# Designing a minibinder against YjaB

How can a small protein grip a helical surface where greasy side chains are mixed with very small residues and exposed acids? It has to cover the nonpolar parts without leaving polar groups stranded, cut off from water and lacking a partner. That is the problem posed by this site on the putative N-acetyltransferase YjaB from Alphaproteobacteria.

Target sequence: MTLTLRAATPLDAGAVGAILHGFNRDTVWMPKLYSEAETISFAGVMIDRGWVRVAERETVIGFIARDGAEICSLYLSPDAQGQGIGVQLLEEAKAQSSVLELWAFEANEDARRFYIREGFQEVARSDGARNEEGLPDVRLRWQRGVAA

Starting minibinder, 70 residues: NEMKKYLTKEKLTNEDAQKILAYIIKKFEQDGHRIKDILLNFLKEKFEGKQATDEEKEFLRKLLKALLAE

Predicted starting complex, target first:
């Protein structure tokens, strides 16, 4: 089945929310702050803001939420990981912005490795006082035409 | 729960959507957590007293389903 990248619609809020909620539910170091209903509603917010692109094969298997230069969220369903889908979502973002930035939890080693491999550099750290999870995170930045 | 009938109703009317929305808002208002304020503002500004598209009605149904499974 061919992978399609497309803008999300309200019909996608369930799938987007399920991917995000699944990550939070299944990740042992992540505090469980939000129900699935709250997460689906937040997916609805991001979609309404025009932030969300989905990766779809037979079903939606990944998404990126981006507000200009800020990557707010990028997640894949577990079965879609390790297949270059995150790279494809990110390459679309790189084509549309000369700078991309995000916060990644320090404990999220897979995400940090992914972004470093994709040319992002660590530019700051925080102790987590500003995020609701209370977890340390790192600021990652990519700039077009600048050596990572 | 009386709201369960909306999970299986084939086509939701605007009146159905407003009843579902009112239930969701009430459930979110029972907790004053900051993200819930963002969610409540979105739900109220986007949907209260307004026509919902078919896709938006399905969004509300999915949200209701998740709430009822809790």
């Amino acid at each position: 089945m061919t992978l399609t990248l497309r803008a999300a619609t309200p019909l996608d809020a369930g799938a987007v929310g399920a991917i995000l909620h699944g990550f939070n539910r299944d990740t042992v170091w992540m505090p469980k702050l939000y129900s699935e209903a709250e997460t689906i509603s937040f997916a609805g917010v991001m979609i309404d803001r025009g932030w969300v692109r989905v990766a779809e094969r037979e079903t939606v298997i990944g998404f990126i939420a981006r507000d200009g230069a800020e990557i707010c969220s990028l997640y894949l369903s577990p079965d879609a990981q390790g297949q270059g889908i995150g790279v494809q979502l990110l390459e679309e973002a790189k084509a549309q912005s000369s700078v991309l930035e995000l916060w990644a939890f320090e404990a999220n080693e897979d995400a940090r490795r992914f972004y470093i491999r994709e040319g992002f550099q660590e530019v700051a750290r925080s102790d987590g006082a500003r995020n609701e999870e209370g977890l340390p995170d790192v600021r990652l930045r990519w700039q077009r035409g600048v050596a990572a | 729960n009386e709201m369960k009938k909306y999970l299986t109703k084939e086509k939701l009317t605007n009146e159905d959507a407003q009843k579902i929305l009112a239930y969701i808002i009430k459930k979110f208002e029972q907790d004053g957590h900051r993200i819930k304020d963002i969610l409540l503002n979105f739900l109220k500004e986007k949907f209260e007293g307004k026509q919902a598209t078919d896709e938006e009605k399905e969004f509300l149904r999915k949200l209701l389903k998740a709430l009822l499974a809790e």

All structures and effects described here are computed predictions, not measurements, and real binding may differ. Each step makes one edit to the baseline, meaning the best design so far.

## Step 1: L63Y

What effect does L63Y have on affinity for the target?

Predicted affinity drops sharply, and the edit is discarded. Leu63, in the binder's fourth helix, rests against target Ala37, Ile40 and Ser41. With tyrosine, the binder cannot be placed reliably, which suggests that the ring is too large for this space.

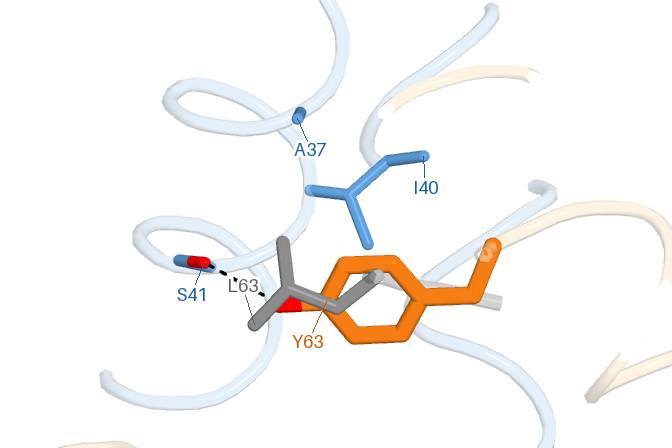
L63Y beside target Ala37, Ile40 and Ser41, with the old side chain gray, the new one orange and target residues blue. Only one of the repeated predictions is pictured each time, with dashes for its possible hydrogen bonds; only those that persist from model to model count as bonds in the text.

## Step 2: L67W

How does L67W change affinity?

It is predicted to lower it greatly, so Leu67 stays. This leucine, further along the fourth helix, covers target Ala37. The tryptophan variant has no dependable bound arrangement; perhaps its bulk keeps the helices apart.

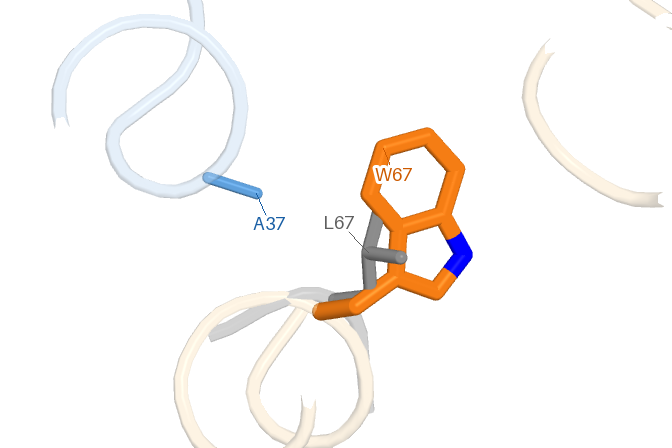
L67W next to target Ala37.

## Step 3: K46H

What does K46H do to affinity?

It lowers the predicted affinity and is not kept. Lys46, in the binder's third helix, lies against target Asp48 and forms a salt bridge with it. Histidine offers a hydrogen bond instead, but being mostly neutral, it probably gives up the charge attraction.

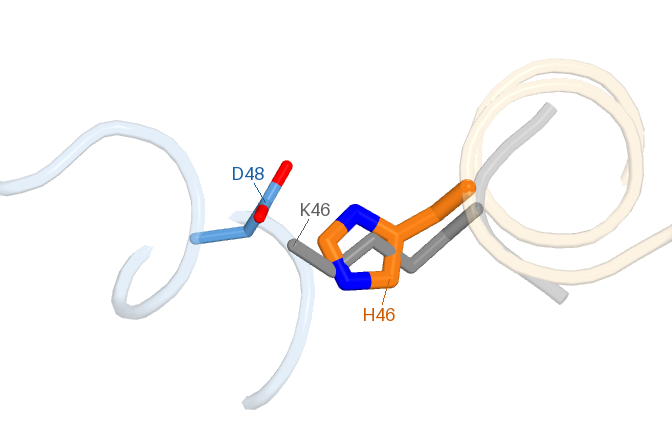
K46H with target Asp48.

## Step 4: H33S

Should the H33S variant bind worse than the baseline?

No, it is expected to bind better, and it becomes the baseline. The binder's loop residue His33 only grazes target Tyr34, and serine makes no lasting contact in this design. The contacts do not explain the gain.

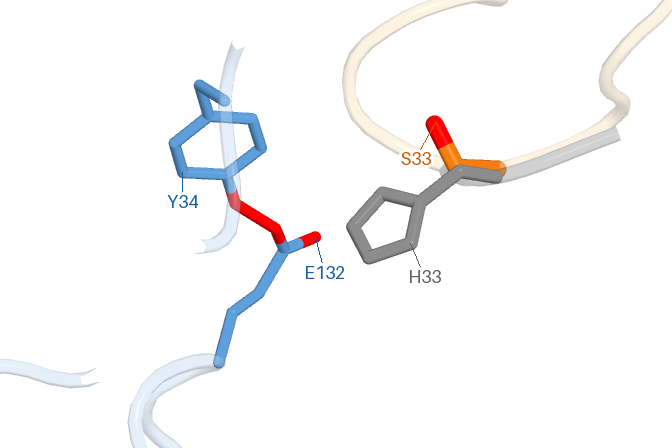
H33S near target Tyr34 and Glu132.

## Step 5: F59I

If we introduce F59I, should the binder improve?

No, a steep decline is predicted, and Phe59 stays. From the fourth helix, its ring spans target Pro10, Ala13, Ile40, Ser41 and Gly44. Isoleucine leaves the binder's placement uncertain, possibly because a side chain branched near the backbone fits poorly where a flat ring lies.

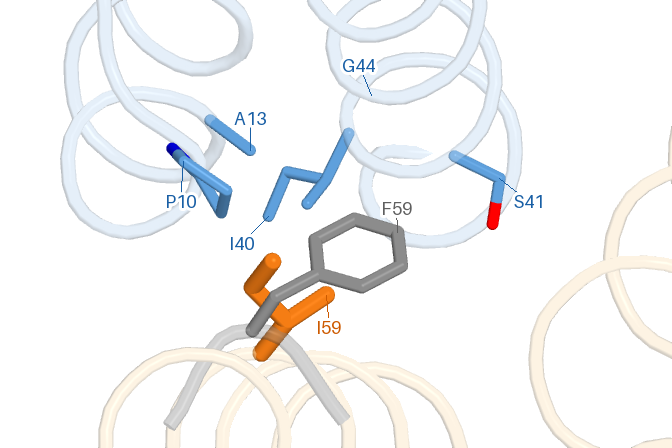
F59I among target Pro10, Ala13, Ile40, Ser41 and Gly44.

## Step 6: D31S

What is the effect of D31S on affinity?

Predicted affinity increases greatly, and D31S joins H33S in the baseline. The binder's loop residue Asp31 has no regular partner on the target, whereas serine hydrogen-bonds to target Glu38. Binder Ile38 also comes to rest on target Phe42. Replacing an acid with a neutral donor plausibly turns repulsion from the glutamate into attraction.

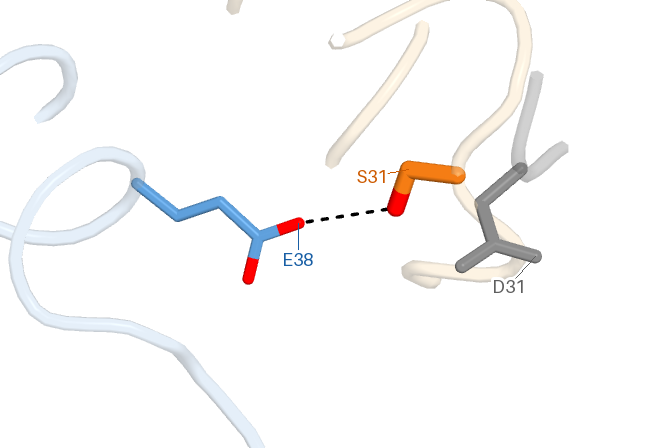
D31S with target Glu38.

## Step 7: L63V

How does L63V change affinity for the target?

It is predicted to raise it, and the edit is carried forward. Valine keeps leucine's contacts with target Ile40 and Ser41 but lets go of Ala37, while binder Ala66 now reaches target Glu36. The shorter side chain may let the fourth helix settle closer.

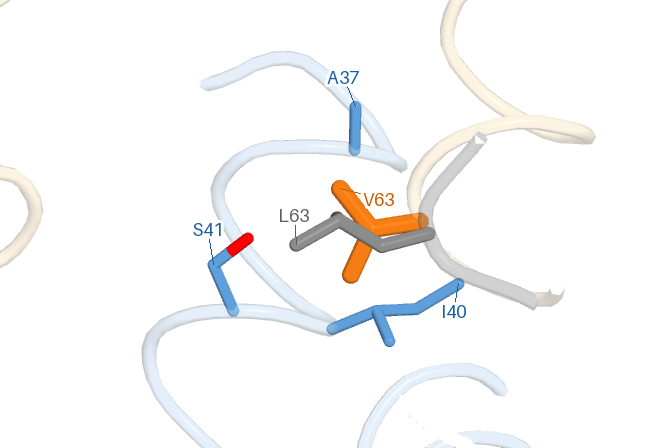
L63V beside target Ala37, Ile40 and Ser41.

## Step 8: F28K

What does F28K do to affinity?

It lowers the computed affinity severely, so the baseline stands. Phe28, in the binder's second helix, covers target Ala37, Glu38 and Ser41. Lysine meets only Glu38, forming a salt bridge. Binder Ile38 also loses target Phe42 and Val45, and binder Val63 loses target Ser41. The charge pair apparently cannot repay the lost packing.

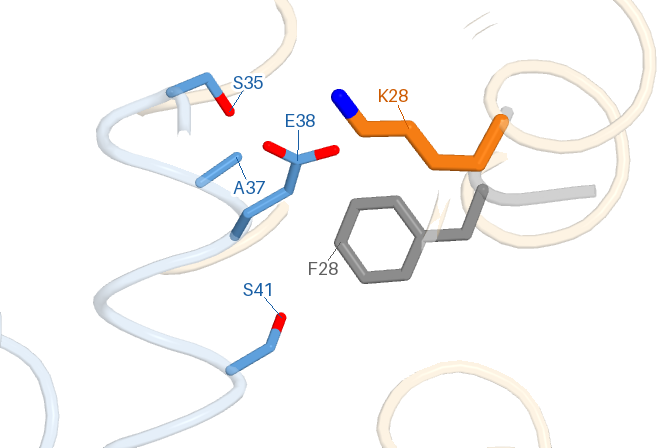
F28K with target Ser35, Ala37, Glu38 and Ser41.

## Step 9: F28Y

Should the F28Y variant bind less well than the baseline?

No, it is expected to bind about equally, and Phe28 is retained. Tyrosine still lies on target Glu38 and Ser41, and adds hydrogen bonds to Ser41 and the backbone of Ala37 and Glu38. These may only offset the cost of taking its hydroxyl out of water.

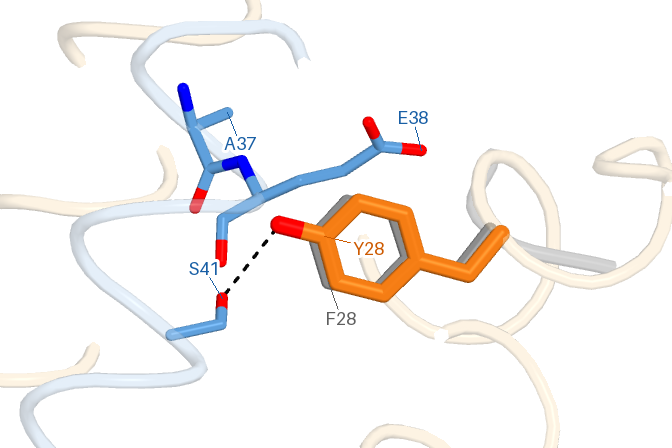
F28Y beside target Ala37, Glu38 and Ser41.

## Step 10: V63W

If we introduce V63W, should we expect an improvement?

No, expect a large decline; Val63 remains. Valine fits against target Ile40 and Ser41, but tryptophan yields no trustworthy complex. As with tyrosine here, crowding is the likely cause.

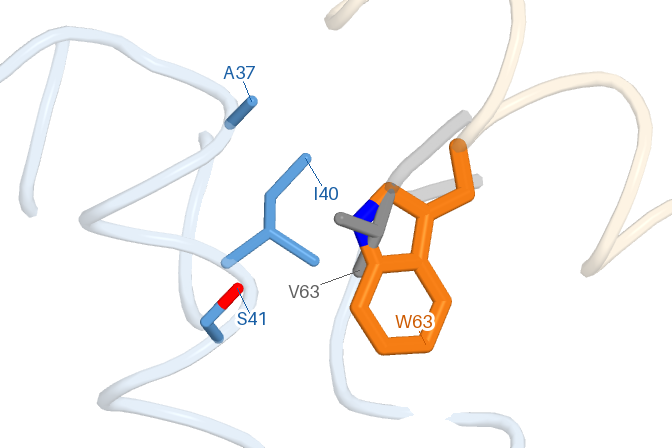
V63W with target Ala37, Ile40 and Ser41.

## Step 11: S33N

What effect does S33N have on affinity?

No discernible effect is predicted, and Ser33 stays. In the current baseline, this serine hydrogen-bonds to target Glu38. Asparagine leans on target Tyr34 instead, and binder Arg34 gains a backbone hydrogen bond to target Glu132. The loop seems to trade contacts of similar worth.

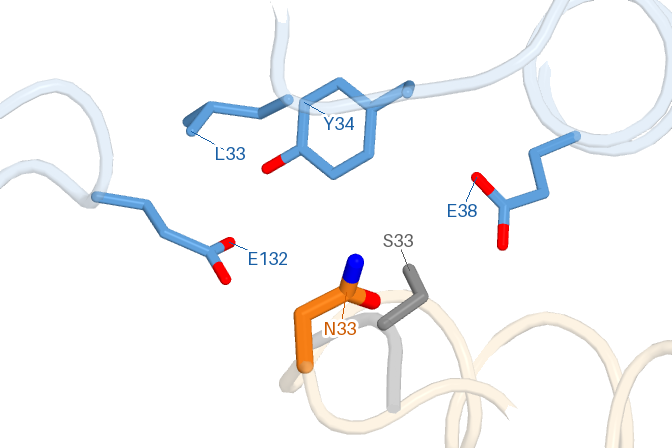
S33N near target Leu33, Tyr34, Glu38 and Glu132.

## Step 12: F59Y

How does F59Y change affinity?

It is predicted to leave it about the same, so it is not adopted. Tyrosine keeps target Pro10, Ala13, Ser41 and Gly44 and hydrogen-bonds to the side chain and backbone of Ser41. It loses target Ile40, however, and binder Ile38 loses target Val45. The shared ring appears to matter more than the hydroxyl.

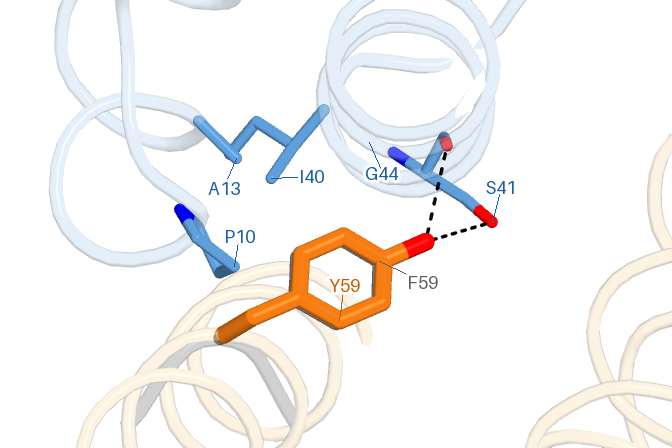
F59Y among target Pro10, Ala13, Ile40, Ser41 and Gly44.

## Step 13: L39A

What does L39A do to affinity for the target?

It lowers the modelled affinity and is set aside. Leu39, in the binder's third helix, touches target Glu38, Ser41 and Phe42, while alanine reaches only Ser41. Binder Ser31 also loses its hydrogen bond to target Glu38, and binder Val63 parts from target Ser41, suggesting that the leucine steadies the surrounding interface.

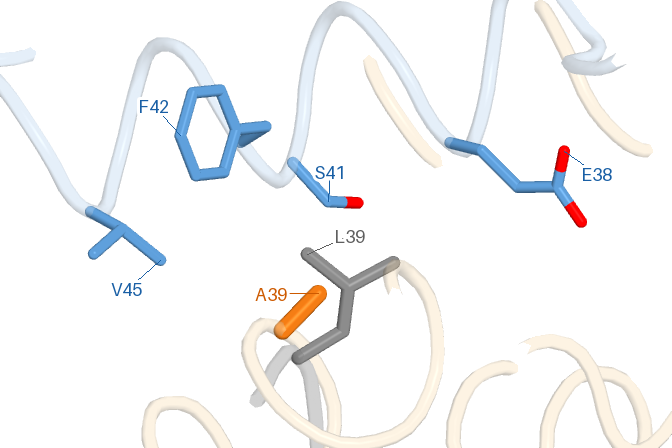
L39A with target Glu38, Ser41, Phe42 and Val45.

## Step 14: V63H

Should the V63H variant bind worse than the baseline?

Yes, it is predicted to bind far worse, and valine is kept. Histidine hydrogen-bonds to target Ser41 but exchanges Ile40 for Ala37. Elsewhere, binder Phe28, Ser31 and Ile38 lose target Ala37, Glu38 and Phe42, respectively. A ring here probably pushes the binder out of position.

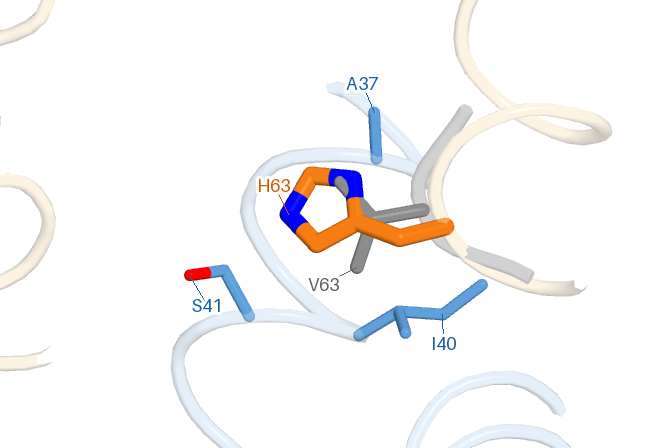
V63H beside target Ala37, Ile40 and Ser41.

## Step 15: I38L

If we introduce I38L, should the binder improve?

No meaningful change is expected, so Ile38 stays. From the third helix, isoleucine touches target Phe42 and Val45, whereas leucine touches just Phe42. Either aliphatic shape seems adequate.

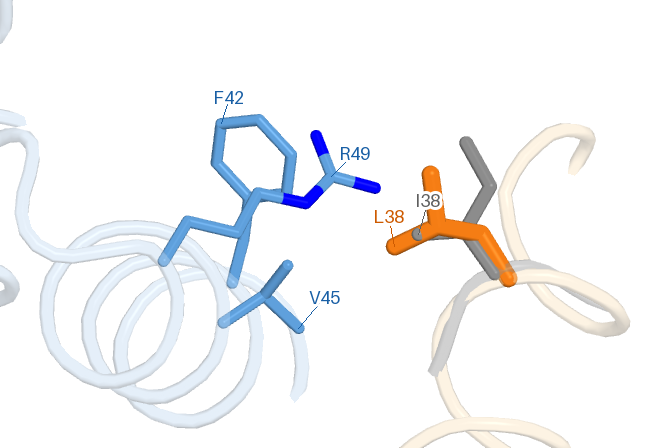
I38L near target Phe42, Val45 and Arg49.

## Step 16: F28M

What is the effect of F28M on affinity?

Predicted affinity is essentially unchanged, and the baseline holds. Methionine keeps the ring's contact with target Glu38 but not Ala37 or Ser41, and binder Val63 also loses target Ser41. Lysine has similarly limited reach yet fares far worse, so an uncharged, largely nonpolar side chain may matter more than the ring itself.

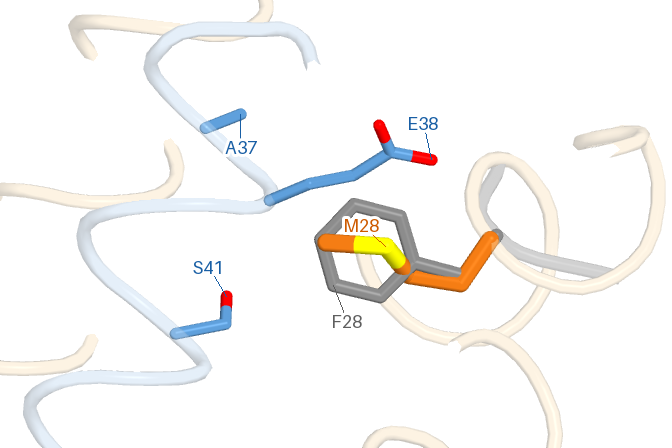
F28M with target Ala37, Glu38 and Ser41.

## Step 17: F59N

How does F59N change affinity?

It is predicted to lower it, and Phe59 remains. Asparagine merely skims target Pro10, Ala13, Gly14 and Ile40, and binder Val63 loses target Ser41. It is probably too small and polar to replace the ring. The contacts do not explain why it costs less than isoleucine does in an earlier baseline.

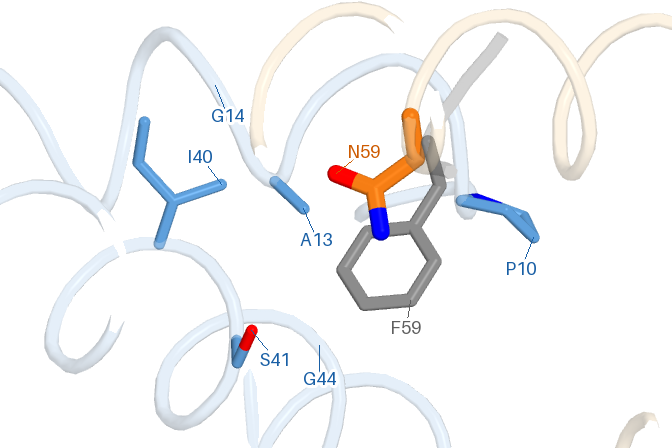
F59N among target Pro10, Ala13, Gly14, Ile40, Ser41 and Gly44.

## Step 18: E58H

What does E58H do to affinity?

It leaves the computed affinity about the same and is not carried forward. At this fourth-helix position, glutamate and histidine both rest on target Leu11, so the contact seems not to depend on a negative charge.

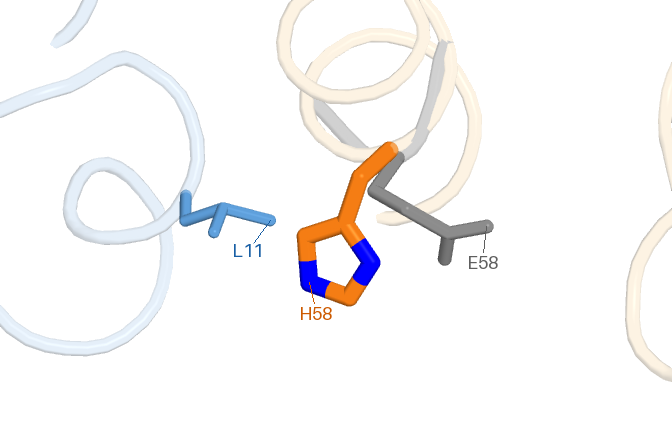
E58H next to target Leu11.

## Step 19: K62A

Should the K62A variant bind worse than the baseline?

No, similar binding is predicted, and Lys62 stays. This fourth-helix lysine only brushes target Ile40, and alanine has equally faint contact with Gly14 and Ile40. Binder Glu55 gains target Thr9, while binder Ile38 loses target Val45. The long side chain appears to contribute little.

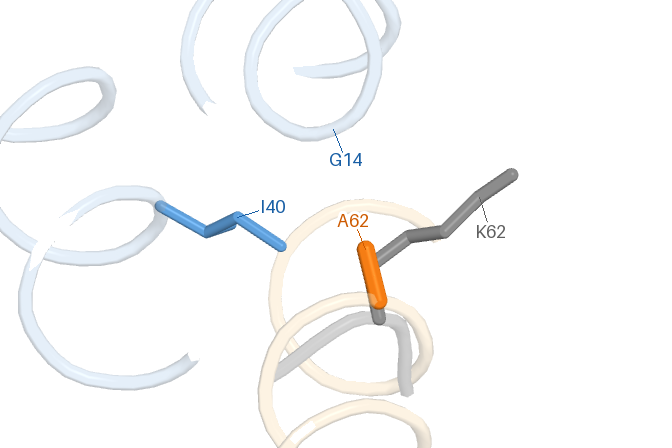
K62A near target Gly14 and Ile40.

## What does this target want from a binder?

The best design overall is D31S+H33S+L63V, predicted to bind far better than the start, with a confidently modelled interface.

Final sequence: NEMKKYLTKEKLTNEDAQKILAYIIKKFEQSGSRIKDILLNFLKEKFEGKQATDEEKEFLRKVLKALLAE

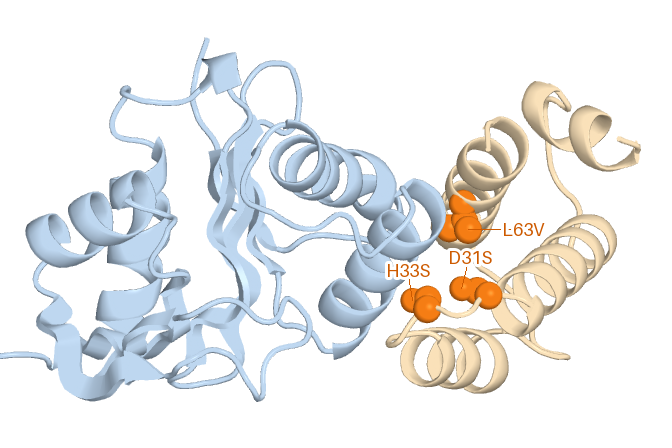
The final complex, with the target pale blue, the binder pale orange and the side chains changed by D31S+H33S+L63V as orange spheres.

The predictions favor a closely fitted nonpolar face over the target helix that runs through Ala37, Ile40, Ser41 and Gly44, carried by binder positions 28, 39, 59 and 63. Position 59 does best with an aromatic ring, phenylalanine or tyrosine. Position 28 accepts either of those or methionine, and position 39 prefers leucine's reach to alanine. At position 63, compact valine is favored over leucine and strongly over every ring tried. Binder Ile35 and Phe42 extend this face, though no step tests them.

Around that core, the predictions favor suitable partners for the target's acids: serine rather than aspartate at binder position 31 for target Glu38, and lysine at 46 for target Asp48. Binder position 33 prefers serine to histidine, with asparagine comparable to serine, while positions 38, 58 and 62 tolerate the edits tried.

The modelled results argue against bulky rings at 63 or 67, lysine at 28, and removing the ring at 59. They also give no reason to prize a new hydrogen bond or salt bridge in the core when it comes at the expense of fit.